Changing a minibinder one residue at a time

The target is a glutathione S-transferase family protein from Microvirga.

Target sequence: MRLYVSPTSPYARLACVMCLEARLEGLEIVILDPWQNPPELLNHNPACRVPALVVDDGDGNDPLAITESLLIADFAARRSGESDRLWFKDDSERQIGGICLGIIDAAAAIMAGRMVTSGSVNEIAFDSSLVARRRQAAIQRSLDRMEALLGARDEALGAQPGIAAFLPVIVVEYLQMRFGSAFESADRSQLASLVATLRDRPALASTRPLFTKFIPYDGAAAQ

Starting minibinder sequence: MYPFDMDKLEDALDELVKKLLKEGYSNSEIRDALDKMQDAVINGEIKKIETVEEFIRKELEKARQ

Backbone model:
Amino acid sequence: MRLYVSPTSPYARLACVMCLEARLEGLEIVILDPWQNPPELLNHNPACRVPALVVDDGDGNDPLAITESLLIADFAARRSGESDRLWFKDDSERQIGGICLGIIDAAAAIMAGRMVTSGSVNEIAFDSSLVARRRQAAIQRSLDRMEALLGARDEALGAQPGIAAFLPVIVVEYLQMRFGSAFESADRSQLASLVATLRDRPALASTRPLFTKFIPYDGAAAQ
Amino acid sequence: MYPFDMDKLEDALDELVKKLLKEGYSNSEIRDALDKMQDAVINGEIKKIETVEEFIRKELEKARQ
């Protein structure tokens, strides 16, 4: 199996974490830049986006290609036979997952705006625009709602972590990378505790986004 | 946000990683040192790009002890 990813995409990180936690056989992680229109990616995903999982059972010329991070994550959980652990276990977990994916989408929209207006995700002039301010307010409200949902649970997500526990870590670390401390709050102690509990898991540690584009990435460190 | 130009930091790190690979450090060693450097940047412990290489090299030395 081959998983195409980019260095800092939280969507690619979700797929990568789920494939690593599922311990899929023969997983190769391939880092590429979708903006370069690589033929290797285009042959399997006409959208030219990451993540993309190519499943080759060794029996044909037409391997299965699965795109969209959530569909890849579901595939990994099912293929491992560990959906009870790895997938969403209840409606509270689904609600947390939806909030996390919404934060990722809002943050990605701000990054696209930075790129369009300045050519760099590190140039923050766009963030004062009406559209970007609305997205930032949505991220703040979503983080507060996630904190409340975490606090209302009888059982901690980190006890048997699956997708609903990995997504908060991916969210927090992506927001730190792109926004520094702008979304940090002492009032979100449940979220902070979950992140602290899980961030050193091999799949989360080995996939953490770095500031450099030239990444020394082993891909298999969690195995 | 951060006290320095993040594009300049990223460019400096790209060049440093190439240099560290040529010096024989493993991908895993370099990733671990970068991870600790990034935590230090996020926490405000690193304030100047010029100090980043020294920080990373100290972490690499500590990891080998």
């Amino acid at each position: 199996m081959r998983l195409y990813v980019s260095p800092t995409s939280p969507y690619a990180r979700l797929a990568c974490v789920m494939c690593l936690e599922a311990r899929l056989e023969g997983l190769e992680i391939v880092i590429l830049d979708p903006w370069q229109n690589p033929p290797e990616l285009l042959n399997h995903n006409p959208a030219c986006r990451v993540p993309a999982l190519v499943v080759d059972d060794g029996d044909g010329n037409d391997p299965l290609a699965i795109t969209e991070s959530l569909l890849i994550a579901d595939f990994a959980a099912r293929r491992s036979g560990e959906s009870d652990r790895l997938w969403f276990k209840d409606d509270s977990e689904r609600q947390i997952g939806g909030i996390c994916l919404g934060i990722i989408d809002a943050a990605a929209a701000i990054m696209a705006g930075r790129m369009v207006t300045s050519g760099s995700v590190n140039e923050i002039a766009f963030d004062s625009s009406l559209v970007a301010r609305r997205r930032q307010a949505a991220i703040q409200r979503s983080l507060d709602r996630m904190e409340a949902l975490l606090g209302a649970r009888d059982e901690a997500l980190g006890a048997q972590p699956g997708i609903a526990a990995f997504l908060p870590v991916i969210v927090v670390e992506y927001l730190q990378m792109r926004f520094g401390s702008a979304f940090e709050s002492a009032d979100r102690s449940q979220l902070a505790s979950l992140v602290a509990t899980l961030r050193d898991r091999p799949a989360l540690a080995s996939t953490r986004p770095l500031f450099t584009k030239f990444i020394p990435y082993d891909g298999a460190a969690a195995q | 946000m951060y006290p320095f130009d993040m594009d300049k930091l990223e460019d400096a790190l790209d060049e440093l990683v190439k240099k560290l690979l040529k010096e024989g450090y493993s991908n895993s060693e370099i990733r671990d040192a970068l991870d600790k450097m990034q935590d230090a940047v996020i926490n405000g412990e690193i304030k100047k790009i010029e100090t980043v290489e020294e920080f990373i090299r100290k972490e690499l030395e500590k990891a080998r002890q």

All structures and outcomes here are computed predictions, and none has been tested by experiment.

What happens when the binder's first helix takes the charge reversal K18E?

Prediction: The mutant does about as well in silico as its parent, the starting design, which is retained. Both lysine and glutamate rest against the target's F214. Each has a hydrocarbon stretch that can lie on an aromatic ring, so the charge at the tip may matter little.

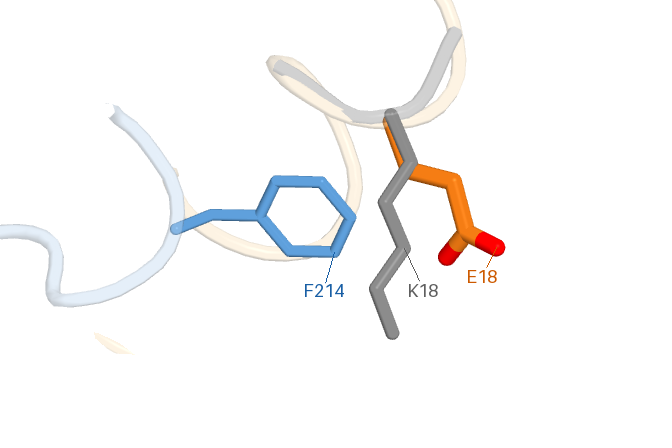
K18E beside the target's F214, with the old side chain in gray, the new one in orange and target residues in blue. Here and below, any dashes link polar atoms that lie close in one sampled model; the text goes by what most predictions agree on, which may be fewer bonds.

How does D35S, in the binder's second helix, affect the design?

Prediction: Computed binding goes up, and this mutant becomes the parent. The aspartate formed a salt bridge with the target's R208, whereas serine makes a hydrogen bond to the same arginine. A charged group is costly to strip of water, so a small neutral hydroxyl may keep the polar contact at a lower price.

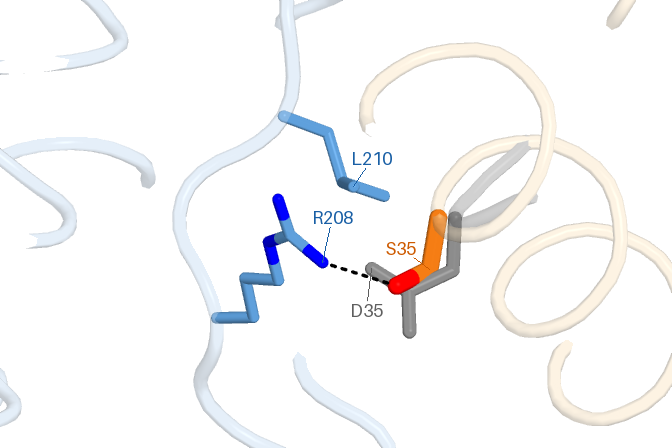
D35S with the target's R208 and L210.

With S35 in place, what comes of Y2F in the binder's N-terminal loop?

Prediction: The mutant outperforms the parent in silico and replaces it, so later mutants build on both S35 and F2. Tyrosine hydrogen-bonded to the backbone of the target's Q176 and lay against G180. Phenylalanine gives up that bond but nestles among the target's R178, F179, G180 and F211. Removing the hydroxyl plausibly lets the ring settle into a more hydrophobic spot. The binder's M1 also gains a backbone-to-backbone hydrogen bond with the target's F179, while the binder's D14 loses its bond to the backbone of the target's K213.

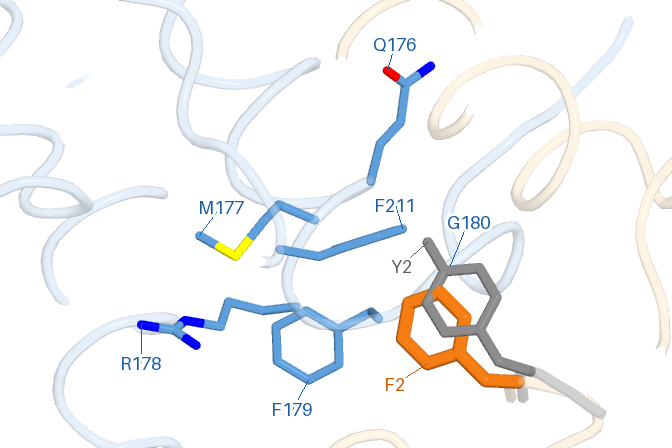
Y2F with the target's Q176, M177, R178, F179, G180 and F211.

What does S35E do at the position facing the target's R208?

Prediction: Predicted binding is weaker, so serine stays. Glutamate leans on the target's R208 and forms a salt bridge in place of serine's hydrogen bond. Elsewhere, the binder's R31 gains a bond to the backbone of the target's A205, and the binder's M1 loses its backbone bond. Both acids pair with the arginine, yet both trail serine, which suggests that this site suits a small, uncharged side chain.

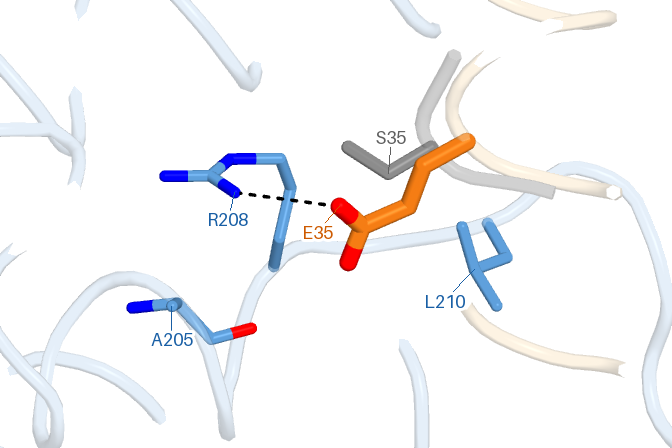
S35E with the target's A205, R208 and L210.

Does D32A, also in the binder's second helix, make a difference?

Prediction: The change is predicted to be harmless but no help, and it is not kept. Neither aspartate nor alanine has a lasting contact with the target. The binder's M1 loses its backbone bond here too, so that loss alone probably does not explain the S35E result.

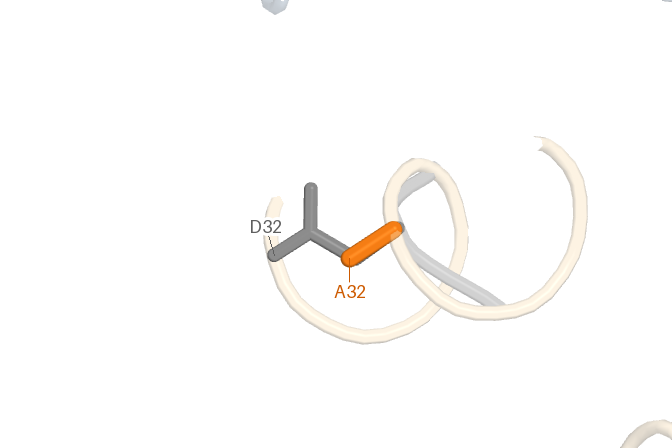
D32A, with no target residue near enough to be drawn.

How does K18E fare now that the parent carries F2 and S35?

Prediction: By the score, mutant and parent are about level, and K18 remains. This time the glutamate does not keep lysine's contact with the target's F214, while the binder's D14 regains its bond to the backbone of the target's K213. In both backgrounds, the design seems to depend little on the lysine.

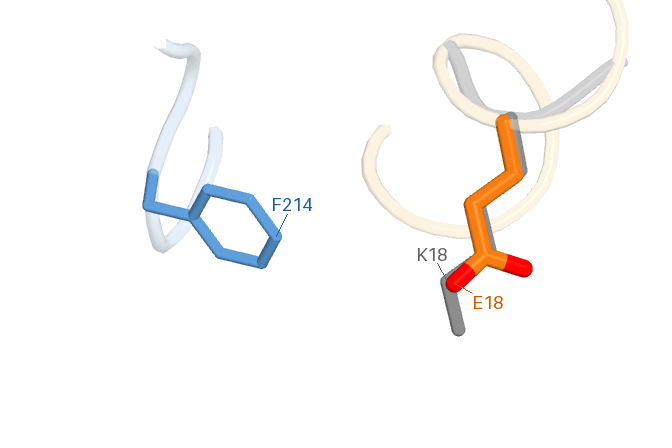
K18E in the current parent, with the target's F214.

What about the same charge reversal a turn further along the binder's first helix, K22E?

Prediction: Computed binding hardly moves, and the parent stands. Neither side chain engages the target steadily, which probably leaves the charge with little to act on. The binder's M1 trades its backbone bond with the target's F179 for a packing contact.

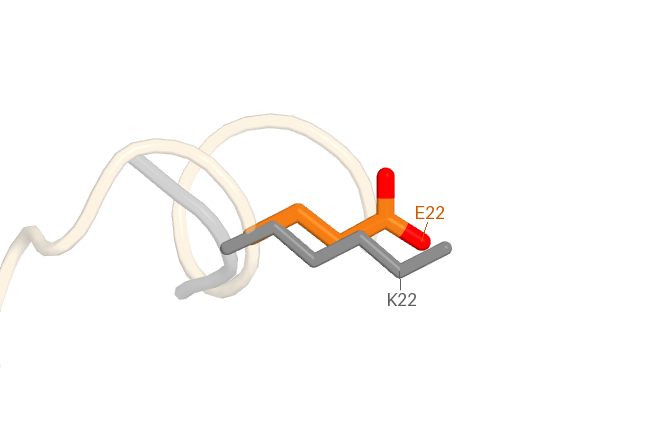
K22E, with no target residue close enough to show.

What is the effect of E54A in the binder's third helix?

Prediction: The change is neutral in silico and is set aside. Glutamate has no regular partner on the target, and neither does alanine. The binder's L21 picks up a contact with the target's F214, without an evident benefit.

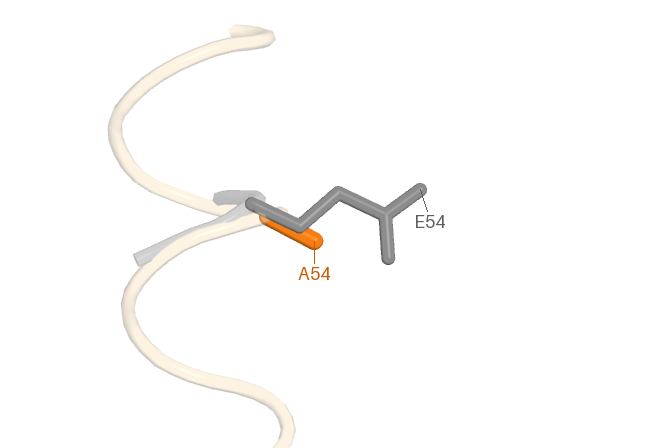
E54A, with no target residue within drawing range.

How does the binder's second helix respond to I30N, which swaps a hydrophobic side chain for a polar one?

Prediction: Predicted binding is about the same, so isoleucine stays. Although I30 lay against the target's P216 in the starting design, it has no steady target contact in this parent. Asparagine only grazes the target's I215, so little appears to be lost or gained.

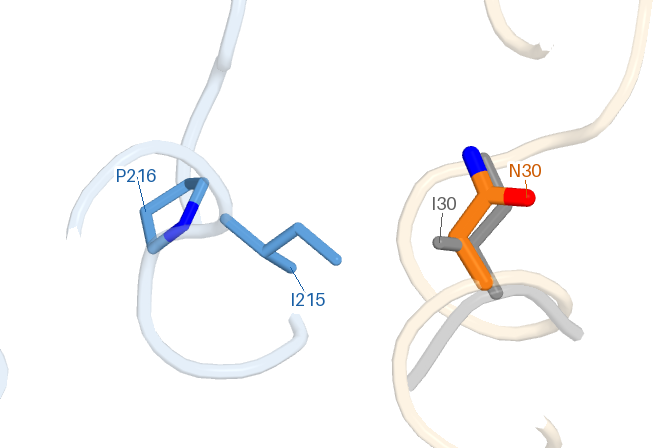
I30N with the target's I215 and P216.

Does I49L, in the binder's third helix, alter the picture?

Prediction: The mutant is neither superior nor inferior by the score, and the parent is kept. The two side chains are hydrophobic and alike in size, and neither holds a contact with the target.

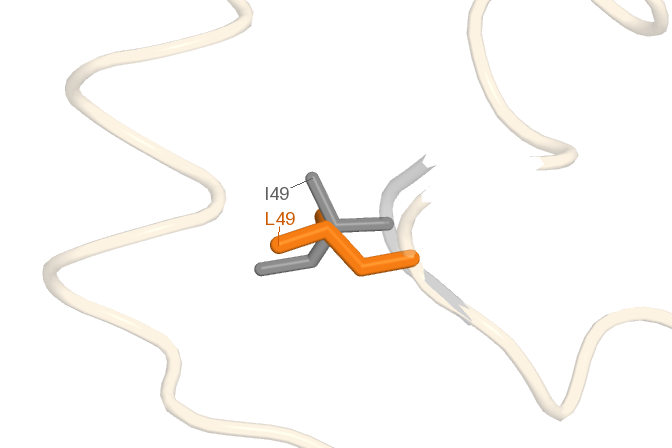
I49L, with no target residue nearby to draw.

What follows from A12V in the binder's first helix?

Prediction: The mutant performs much like the parent in silico and is not adopted. Valine adds bulk, but like alanine it finds no stable contact with the target.

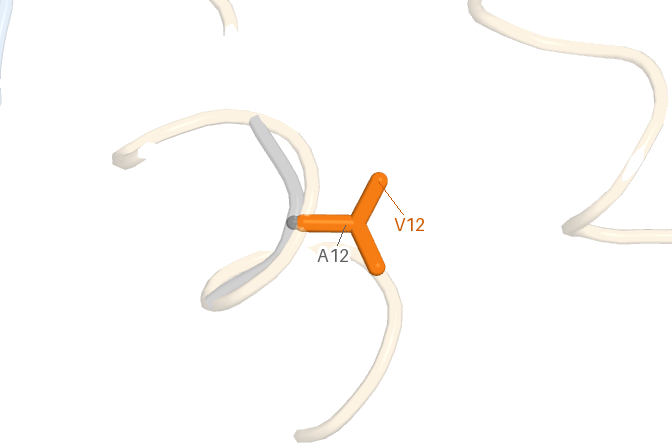
A12V, with no target residue close enough to appear.

What if L34D puts a charge into the binder's second helix?

Prediction: Computed binding stays roughly where it was, and leucine is retained. Aspartate sits against the target's L210, as leucine did. The binder's K18 and M37 lose their contacts with the target's F214 and F211, respectively, while the binder's Q38 gains one with the target's R208. An acid is usually a poor neighbor for a hydrophobic side chain, and the contacts do not explain why it is tolerated here.

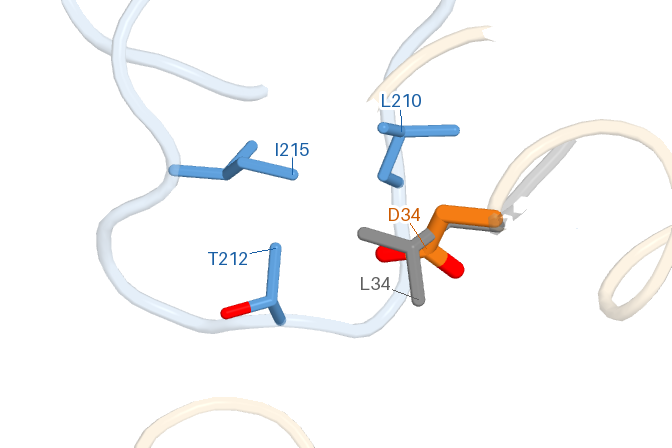
L34D with the target's L210, T212 and I215.

One turn along the same binder helix, what does Q38S do?

Prediction: Predicted binding is far weaker, so glutamine stays. It hydrogen-bonded to the backbone of the target's P209 and F211 and pressed against L210 and F211. Serine keeps only the packing against F211. It is polar too, but is probably too short to reach the backbone groups that glutamine's amide satisfied.

The effects also spread. The binder's M1 and F2 lose their contacts with the target's F179, and the binder's M37 loses the target's F211. New contacts from the binder's D14 and I42, to the target's K213 backbone and F211 respectively, do not compensate. Glutamine therefore looks like an anchor that helps seat the rest of the interface.

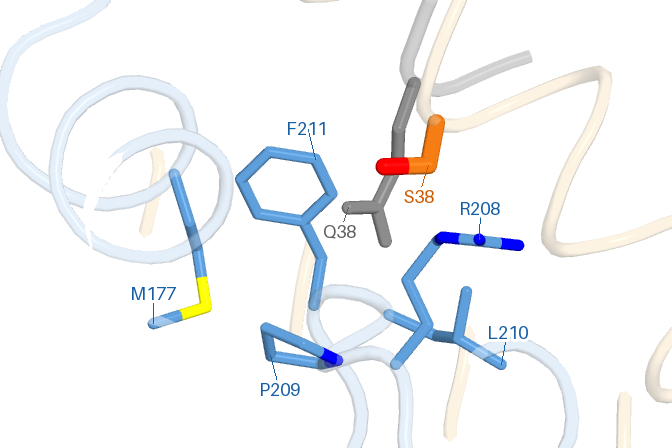
Q38S with the target's M177, R208, P209, L210 and F211.

How does N27D, near the start of the binder's second helix, turn out?

Prediction: The change is predicted to be harmless, with no gain, and is dropped. Asparagine only brushes the target's P216 and D218, and aspartate brushes P216 alone. Such glancing contact may be why an added negative charge near the target's D218 costs nothing noticeable.

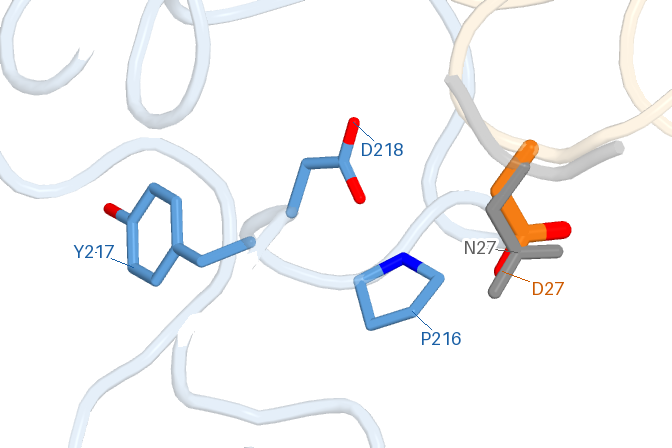
N27D with the target's P216, Y217 and D218.

What does D7S bring to the binder's first helix?

Prediction: The score puts the mutant on a par with the parent, which remains in place. Aspartate hydrogen-bonded to the target's S120 and N122 and packed against N122, but it also sat near the like-charged E123. Serine keeps only a hydrogen bond to N122. Relief from repulsion may offset the lost contacts.

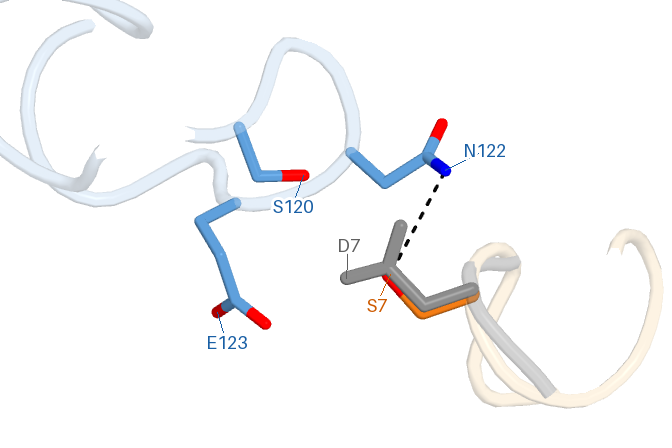
D7S with the target's S120, N122 and E123.

What happens with a long, positive side chain at the binder's position 27, N27R?

Prediction: Computed binding is essentially unchanged, and asparagine is kept. In place of faint contacts with the target's P216 and D218, arginine hydrogen-bonds to the backbone of the target's Y217. The binder's R31 also gains a bond to the backbone of the target's A205. Neutral, acidic and basic residues all fare alike at 27, which suggests that this edge of the interface contributes little.

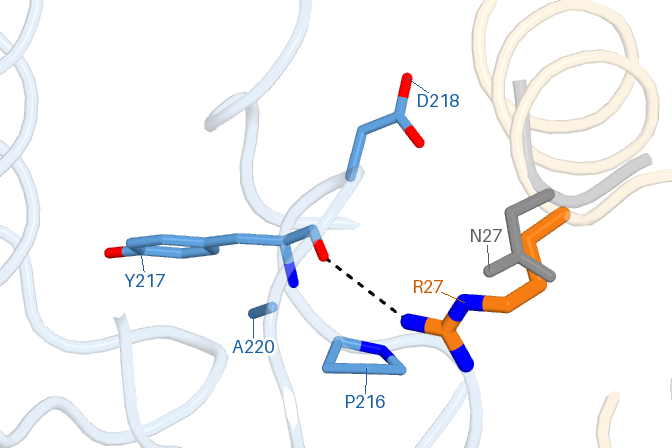
N27R with the target's P216, Y217, D218 and A220.

How does I30M, a longer and more flexible side chain in the binder's second helix, compare?

Prediction: In silico it roughly ties with the parent and is not carried forward. Methionine settles against the target's I215, where isoleucine had no steady contact, and the binder's M1 swaps its backbone bond with the target's F179 for packing. Isoleucine, asparagine and methionine give similar results, so position 30 appears permissive.

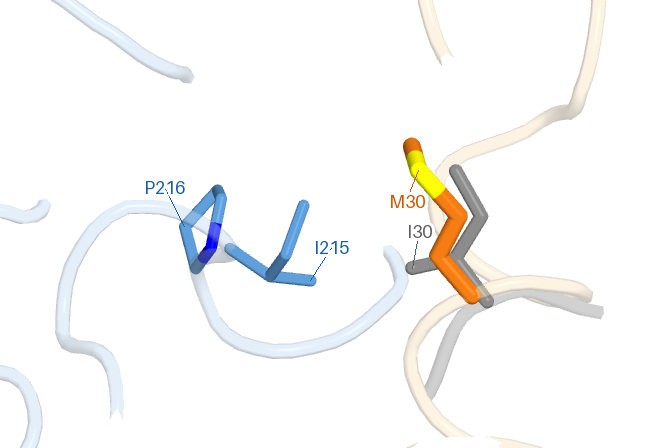
I30M with the target's I215 and P216.

What does an aromatic ring do in the binder's first helix, with V17F?

Prediction: Predicted binding is neither stronger nor weaker to any clear degree, so valine stays. Valine only skims the target's T212 and F214, whereas phenylalanine lies against the target's I215 and P216. The binder's M1 loses its backbone bond. As with methionine at 30, more packing on this part of the target brings no clear return.

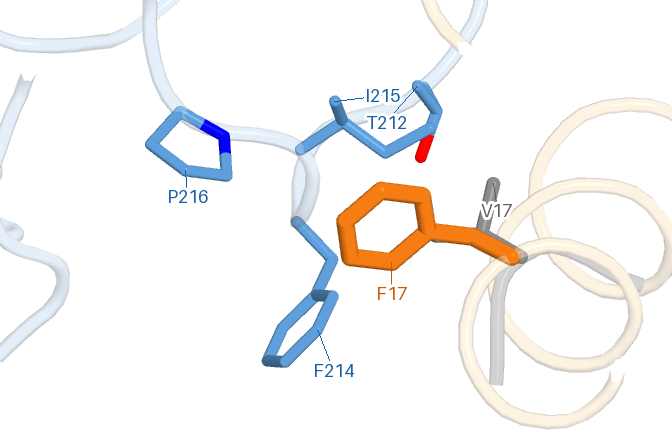
V17F with the target's T212, F214, I215 and P216.

The best design overall carries D35S and Y2F. It is far superior to the starting design by the score, and its interface is predicted with confidence.

Final minibinder sequence: MFPFDMDKLEDALDELVKKLLKEGYSNSEIRDALSKMQDAVINGEIKKIETVEEFIRKELEKARQ

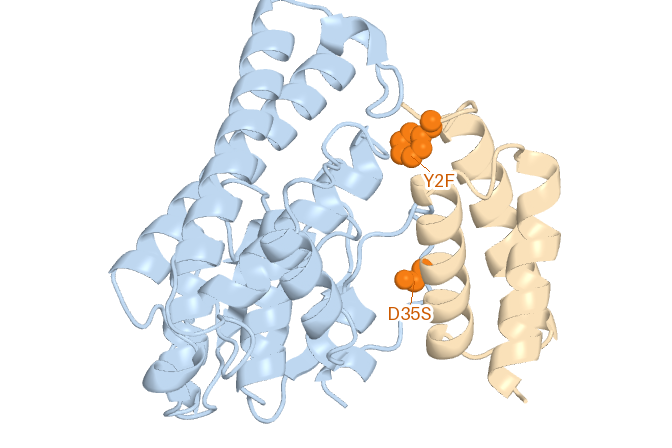
The whole final complex, with the target in pale blue, the binder in pale orange and the side chains that differ from the start as orange spheres.

The predictions favor a binder built around the target's loop from R208 to F211. At binder position 38 they favor glutamine, whose amide reaches the backbone of that loop. At position 2 they favor phenylalanine over tyrosine, as a nonpolar ring lying between the target's R178 to G180 and F211. At position 35 they favor a small, neutral hydrogen-bonding side chain, serine, facing the target's R208.

In the final model, the binder's M6, L9, E10, L13, M37 and V41 also surround the target's F211 with a largely hydrophobic surface. The binder's E10, D14 and R31 hydrogen-bond to the target's N122, T212 and S206 backbone, respectively, and the binder's D39 forms a salt bridge with the target's R199. None of these binder positions was varied, so their importance is inferred from the structure alone.

The predictions argue against shortening the binder's Q38 to serine and against an acid at position 35, even though it makes a salt bridge. They show no clear reward for extra contacts with the target's I215 to Y217, or for the changes tried at binder positions that do not touch the target.